# A Helical Minibinder on a DUF402 Domain

The surface this binder covers is a stretch of strands and loops, with a little helix at one edge, on a DUF402 domain-containing protein from Nocardioidaceae. The binder is a 94-residue minibinder with two long helices. All structures and binding changes described here are computed, and none is measured.

Target sequence: MAPRPDPRPVRVECQKWPHAPHWEFDAVLLGHDAVGTWLGITAGTLLASPTRAFNAAADHVTLVPHDAWWLATFYGHDPHRPFDVYVDIATPACWADESVVRAVDLDLDVIKGTTGRIWVDDEDEFAAHRVELGYPDEVVEQAVASCQEVLTAVTDGTGPFDGEHLAWIERLRQRRQDVER

Starting binder: GPPAEFDDPKKREKAIKATKEAIELIKDFIDALAQFLYNLKVILDALEDAGDNSPEAERAKKQTRAAIEQTQEGIDEAYEVKEDLRDFLKRLQQ

Backbone model:
């Protein structure tokens, strides 16, 4: 197998409105497509916020769209996975430089569980934070619209939710195997 | 509107508070299950790396795999309970 270039490390910095620290973790750049940038996160990676931390149970990939109000995390067929799909509704991602991506988490999540159930999470937290943190009306409108659009797309398996992530999971697995050898 | 047994404003306020607290507890439980899932992965990897093929070791691996599956199902069920609690809260606040 021809050698592949070493994947570029990327730091993901999720924030709470407007710029407070939230979840942060290390990822690797896997590539790009028409929708956005695909990042890989390996099992054992520490995901940490100011108040909580846990280790990723399974390899997964996160799609950072070029111009959309969400970040989508996809798991493969790994028996250790906690979900199949976990989409954070967030402000459009901003690349601070080639190695750091930031987005403001807007509380709402669209989740597809390992049993195949699909639901929206944290609507109560969104309702509280829009007042307490002062989300502008435009941000609220975009978050609600994005959540509805994502819920439909995940339910119907359309756009980036059509199983394409499995190829990106395989790319992450191949890179990890190459490094471990 | 709110369910009929909660038309009394004091009863409704208590129910809202209790439901909000239950939702927060379920969130904490889900987080704990996610970490437990990783702990089970570490345990299973260690068992597999040991290379012990004794019946006791095979039984431990089998039980660990079952626990992983049960934990994944538990996460999904916990989210279902949280969704039900959120739906109830929404009705109480109407």
């Amino acid at each position: 197998m021809a050698p592949r270039p070493d994947p570029r490390p990327v730091r993901v910095e999720c924030q709470k409105w407007p710029h407070a620290p939230h979840w942060e973790f290390d990822a690797v750049l896997l590539g790009h497509d028409a929708v956005g940038t695909w990042l890989g996160i390996t099992a054992g990676t520490l995901l940490a916020s100011p108040t909580r931390a846990f280790n990723a149970a399974a390899d997964h990939v996160t799609l950072v769209p070029h111009d959309a109000w969400w970040l989508a995390t996809f798991y493969g067929h790994d028996p250790h996975r906690p979900f199949d799909v976990y989409v954070d509704i967030a402000t459009p991602a901003c690349w601070a430089d080639e190695s750091v991506v930031r987005a403001v988490d807007l509380d709402l999540d669209v989740i597809k569980g390992t049993t195949g159930r699909i639901w929206v999470d944290d609507e109560d937290e969104f309702a509280a934070h829009r007042v307490e943190l002062g989300y502008p009306d435009e941000v609220v409108e975009q978050a609600v619209a994005s959540c509805q659009e994502v819920l439909t797309a995940v339910t119907d398996g359309t756009g980036p939710f059509d199983g394409e992530h499995l190829a990106w999971i395989e790319r992450l697995r191949q890179r990890r195997q190459d490094v471990e050898r | 509107g709110p369910p009929a047994e909660f038309d009394d404003p004091k009863k409704r306020e208590k129910a809202i508070k209790a439901t909000k607290e239950a939702i927060e507890l379920i969130k904490d439980f889900i987080d704990a299950l996610a970490q437990f899932l990783y702990n089970l992965k570490v345990i299973l990897d260690a068992l597999e790396d040991a290379g012990d093929n004794s019946p006791e070791a095979e039984r431990a691996k089998k039980q660990t795999r079952a626990a992983i599956e049960q934990t994944q199902e538990g996460i999904d069920e916990a989210y279902e309970v949280k969704e039900d609690l959120r739906d109830f809260l929404k009705r109480l606040q109407q």

Each variant is built from and compared with the parent sequence, meaning the best design so far. The starting binder has no reliably predicted placement on the target.

## The two binder helices

The predicted effect of Tyr79Ala/Glu80Lys/Arg86Met on binding is a reduction. These second-helix mutations remove a ring, reverse one charge and erase another. Neither design is placed reliably, so contacts cannot explain the result, and the parent sequence stays.

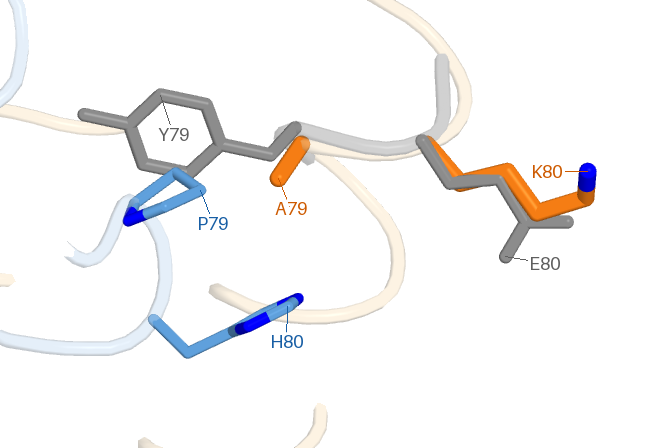
Tyr79Ala/Glu80Lys near target Pro79 and His80, with the old binder laid onto the new pose, old side chains gray, new ones orange and target residues blue. The close-ups each come from a single predicted structure, whose polar contacts are dashed; only those that persist from model to model count as bonds in the text.

When Lys27Asn/Lys41His is introduced, modelled binding is weakened. Two first-helix lysines give way to shorter polar residues. The placement remains uncertain, leaving no structural explanation, and the variant is dropped.

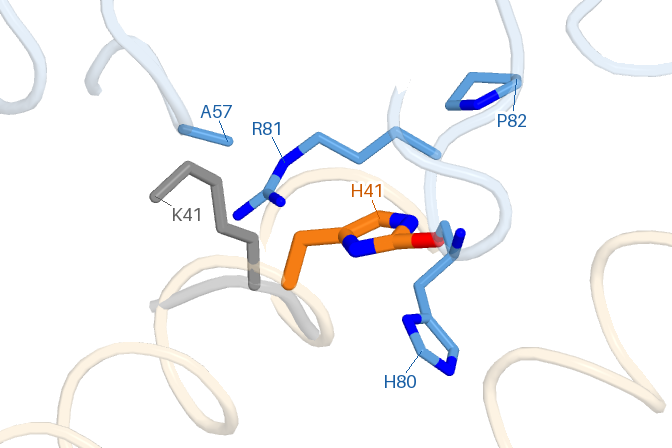
Lys41His near target Ala57, His80, Arg81 and Pro82, with the old binder laid onto the new pose.

With Gln35Tyr/Leu37Tyr, the binder is predicted to underperform the parent sequence. The added first-helix rings bring no dependable binding geometry from which to read a cause, and neither is kept.

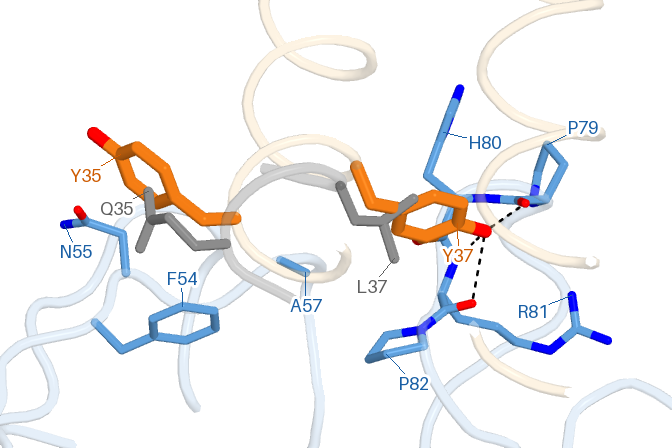
Gln35Tyr/Leu37Tyr with target Phe54, Asn55, Ala57 and His80.

## Around target Phe54, Pro82 and Phe83

Computed affinity following Ala34Leu turns out much higher. The binder now takes a well-defined position, with Leu34 of the first helix resting against target Phe54, Pro82 and Phe83. Leucine probably fills a hydrophobic patch that alanine is too short to cover. This variant becomes the parent sequence.

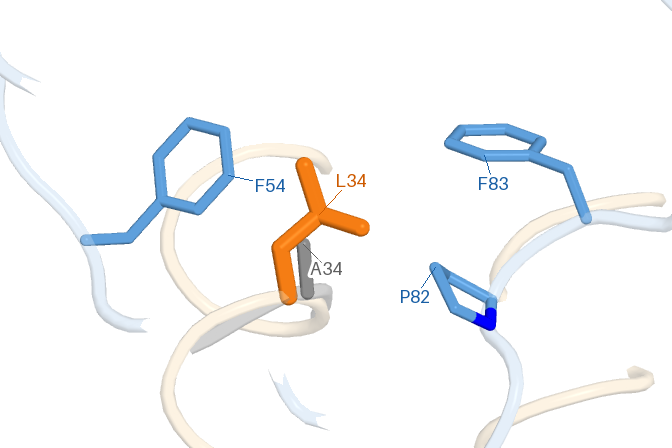
Ala34Leu with target Phe54, Pro82 and Phe83.

Ile68Gln/Ile75Met/Leu89Asn, in the second helix, seems to diminish predicted affinity. Gln68 stays against target His80 and adds a hydrogen bond to it, while Met75 keeps target Phe83 but loses Pro82. Position 89 has no lasting target contact in either form. Elsewhere, binder Leu37 leaves target Ala57 and His80, and the backbone of binder Asp76 loses its hydrogen bond to target Arg117. Looser packing may outweigh the new bond, and the variant is set aside.

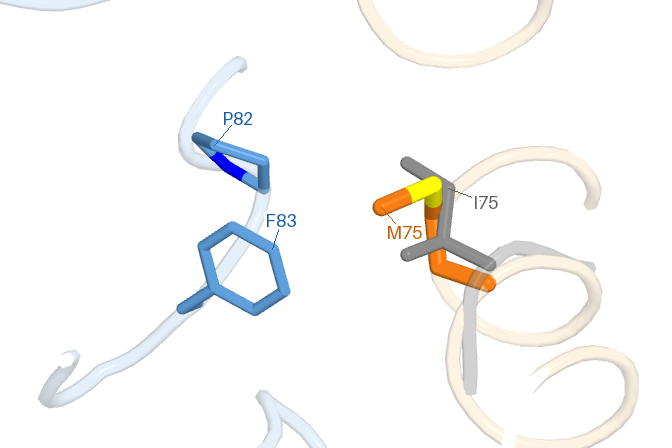
Ile75Met with target Pro82 and Phe83.

After Leu34Phe/Arg86Ala/Leu89Phe, modelled affinity holds. Phe34 covers the same patch as leucine, suggesting room for either large hydrophobic residue. Ala86 still touches target Asp124 but gives up arginine's salt bridges to Asp121, Asp122 and Asp124, so these may be dispensable. Phe89 finds no steady partner on the target. The parent sequence is unchanged.

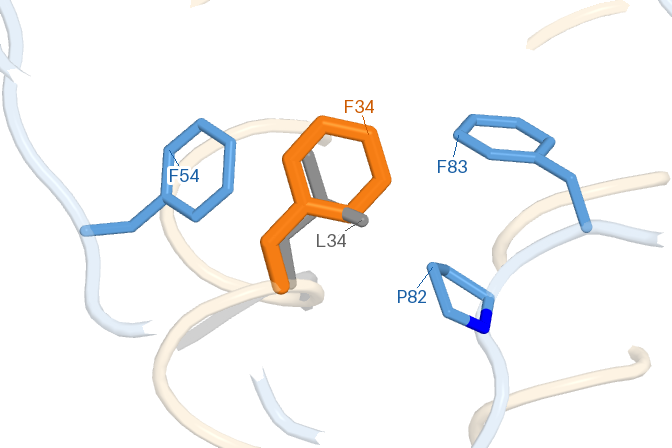
Leu34Phe with target Phe54, Pro82 and Phe83.

The computed effect of Asp31Phe/Lys41Ala, in the first helix, is an improvement. Asp31 forms a salt bridge with target Arg52, whereas Phe31 lies against Trp23, Arg52 and Phe54. Ala41 keeps target His80 but loses Ala43, and binder Ile75 slips off target Pro82. Extending the nonpolar surface beside binder Leu34 is a plausible reason, although neither mutation is tested alone. Both are carried forward.

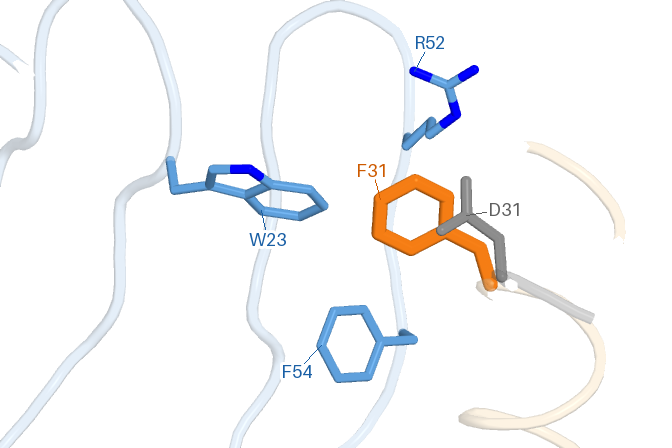
Asp31Phe with target Trp23, Arg52 and Phe54.

## Target Trp119 and the nearby loops

When Glu24Tyr/Tyr79Asn is introduced, predicted binding is greatly weakened. Position 24, in the first helix, only grazes target Arg52 before and after. Tyr79 spreads across target Phe83, Ile111, Trp119 and Asp121, but Asn79 reaches only Trp119. Salt bridges from binder Asp76 and Lys82 to target Arg117 and Asp122 also disappear, though other polar contacts form. Losing the ring is the likeliest cause, and the variant is dropped.

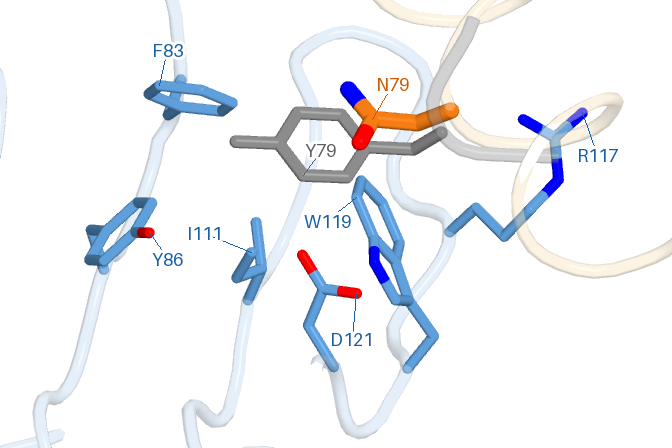
Tyr79Asn with target Phe83, Ile111, Trp119 and Asp121.

With Leu34Ile/Gln72His/Asp76Tyr, the binder falls far below the parent sequence in modelled binding. Ile34 retains target Phe83 but loses Phe54 and Pro82. In the second helix, His72 preserves glutamine's hydrogen bonds to the backbone of target Pro79 and Arg81. Tyr76 trades aspartate's salt bridge with target Arg117 for contacts around Thr114 and Trp119, and binder Ile75 loses target Phe83. Isoleucine's branching near the backbone may fit poorly, or the bulky tyrosine may displace the helix. None of these mutations is kept.

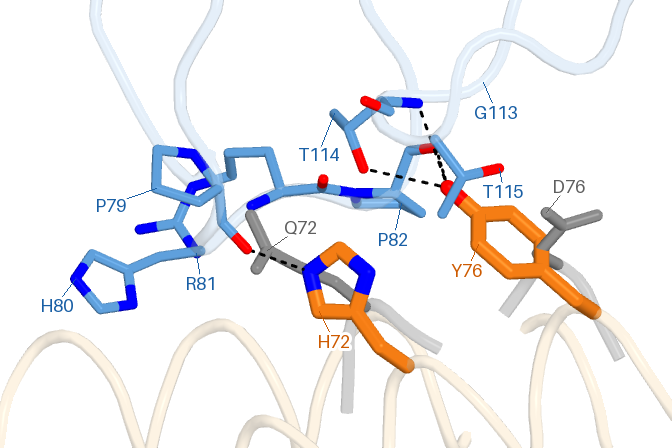
Gln72His/Asp76Tyr with target Pro79, Arg81, Thr114 and Thr115.

Expected affinity following Leu37His/Gln72Asp turns out far lower. In the parent sequence, Leu37 sits against target Ala57, His80 and Pro82, while Gln72 bonds to the backbone of the His80 loop. The variant can no longer be placed reliably and is discarded. Histidine is more polar than leucine, and aspartate is shorter than glutamine and lacks its hydrogen-bond donor, so both holds on this loop may suffer.

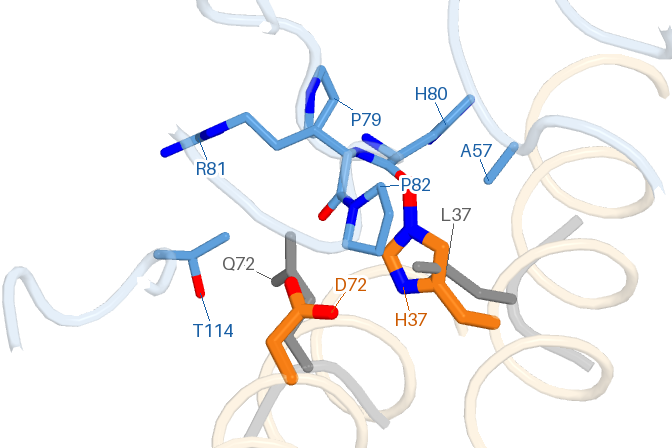
Leu37His/Gln72Asp with target Ala57, Pro79, His80, Arg81 and Pro82.

Lys11Ile/Asp76Glu/Tyr79Phe seems to leave computed affinity intact. Position 11, in the first helix, does not engage the target. Glu76 releases target Arg117 but bonds to the backbone of Thr114 and Thr115. Phe79 keeps all of tyrosine's partners, suggesting that the ring matters more than the hydroxyl. The parent sequence stays.

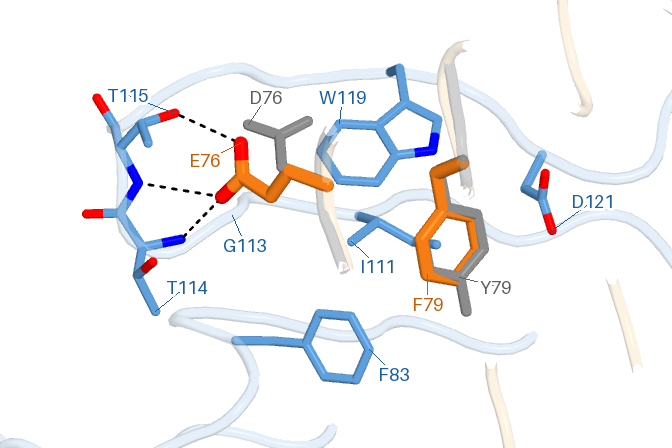
Asp76Glu/Tyr79Phe with target Phe83, Ile111, Thr115 and Trp119.

## The charged edge and the centre

As a result of Asp7Arg/Glu83Gln/Arg86Lys, predicted affinity increases. Position 7 lies in a binder loop without lasting target contact. In the second helix, Gln83 loses glutamate's salt bridge to target Arg117, and Lys86 pairs with target Asp122 and Asp124 where arginine pairs with Asp121 and Asp122. These contacts do not clearly explain the gain, though a less negative binder may suit this acidic edge. All three mutations enter the parent sequence.

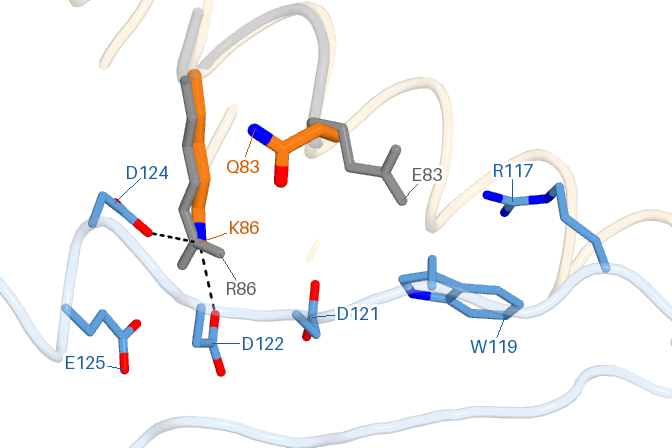
Glu83Gln/Arg86Lys with target Arg117, Asp121, Asp122 and Asp124.

The modelled effect of Gln35Met/Ile68Pro/Gln72Tyr on binding is a large reduction. In the parent sequence, Gln35 touches target Phe54 and hydrogen-bonds to Asn55, while binder Ile68 and Gln72 hold the target's His80 loop. The variant has no dependable placement and is dropped. Methionine cannot reproduce glutamine's hydrogen bonds, proline tends to break helices, and tyrosine may crowd the loop, so any of them could contribute.

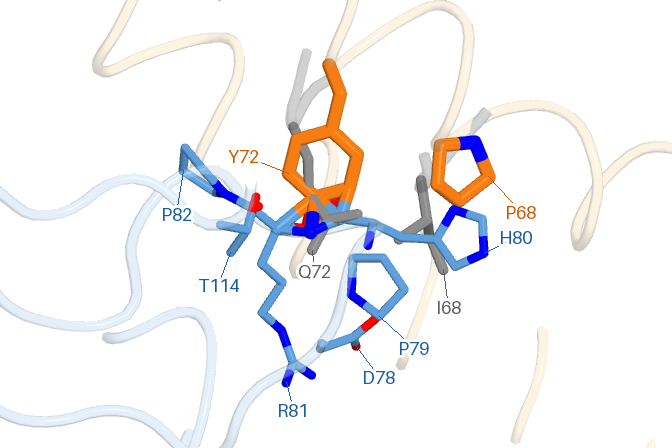
Ile68Pro/Gln72Tyr with target Pro79, His80 and Arg81.

When Phe31Gly/Leu34Ser/Ile68Val is introduced, computed binding is sharply weakened. Gly31 loses target Trp23 and Arg52 and hardly reaches Phe54, while Ser34 retains only target Phe54. Val68 still meets target His80. Stripping the hydrophobic pair from the first helix probably accounts for the decline, despite a new salt bridge from binder Glu24 to target Arg52. The parent sequence is retained.

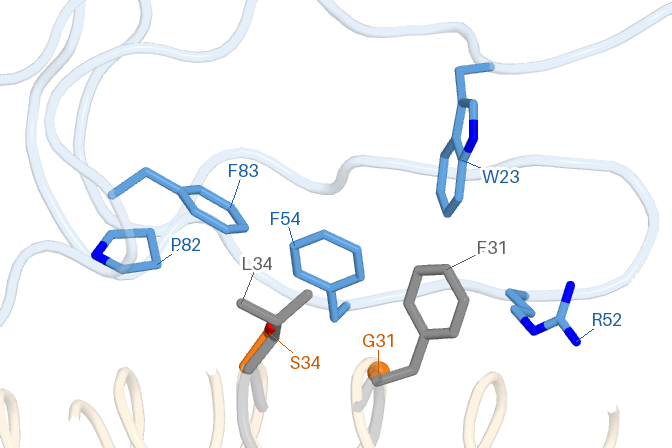
Phe31Gly/Leu34Ser with target Trp23, Arg52, Phe54, Pro82 and Phe83.

With Asp76Glu alone, the binder is predicted to perform like the parent sequence. The longer side chain keeps a hydrogen bond to target Thr115 and gives up Arg117, gaining contact with Gly113, Trp119 and the backbone of Thr114 and Thr115. The exchange appears even, and aspartate stays.

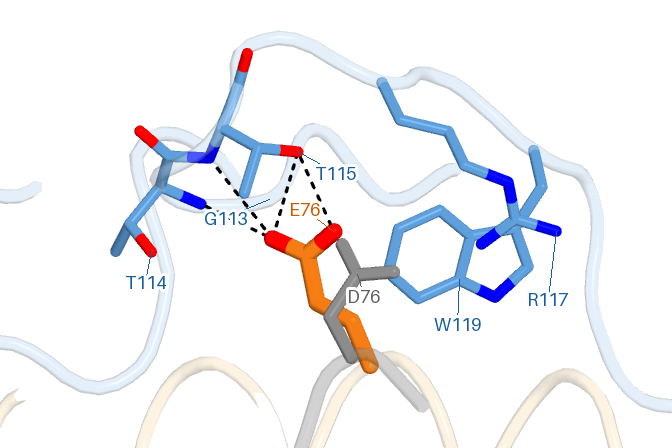
Asp76Glu with target Gly113, Thr114, Thr115, Arg117 and Trp119.

## The whole interface

The best design overall carries Asp7Arg/Asp31Phe/Ala34Leu/Lys41Ala/Glu83Gln/Arg86Lys. Its interface is modelled with confidence, and it is predicted to bind far better than the start.

Final binder: GPPAEFRDPKKREKAIKATKEAIELIKDFIFALLQFLYNLAVILDALEDAGDNSPEAERAKKQTRAAIEQTQEGIDEAYEVKQDLKDFLKRLQQ

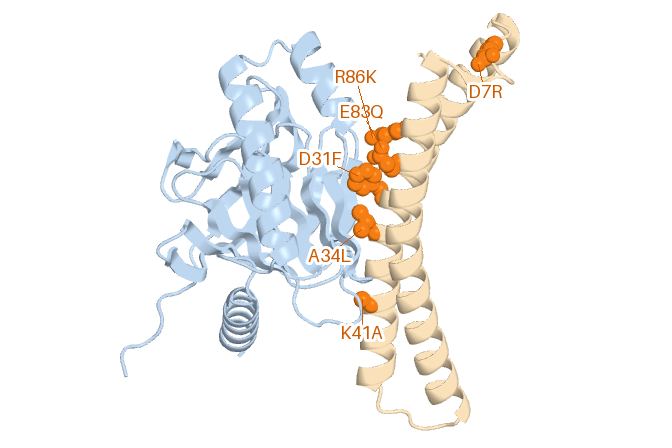
The final complex, with the target pale blue, the binder pale orange and side chains that differ from the start as orange spheres.

The predictions favor a binder that covers the target's aromatic residues with large hydrophobic side chains. The clearest case is binder position 34, where leucine, or apparently phenylalanine, fits target Phe54, Pro82 and Phe83. Evidence from combined mutations also favors phenylalanine at 31, facing target Trp23, and an aromatic ring at 79, facing target Ile111 and Trp119.

Around this core, the favored design holds the target's His80 loop with Leu37, Ile68 and Gln72, target Phe83 with Ile75, and target Asn55 with Gln35. Binder position 76 accepts either acidic residue. Lysines at 82 and 86 face the acidic edge, although individual salt bridges appear replaceable. The predictions disfavor variants that put small or polar residues at 31, 34 or 79 in place of that bulk, and they advise caution with isoleucine at 34, proline within a helix, and replacements for the residues that hold the His80 loop.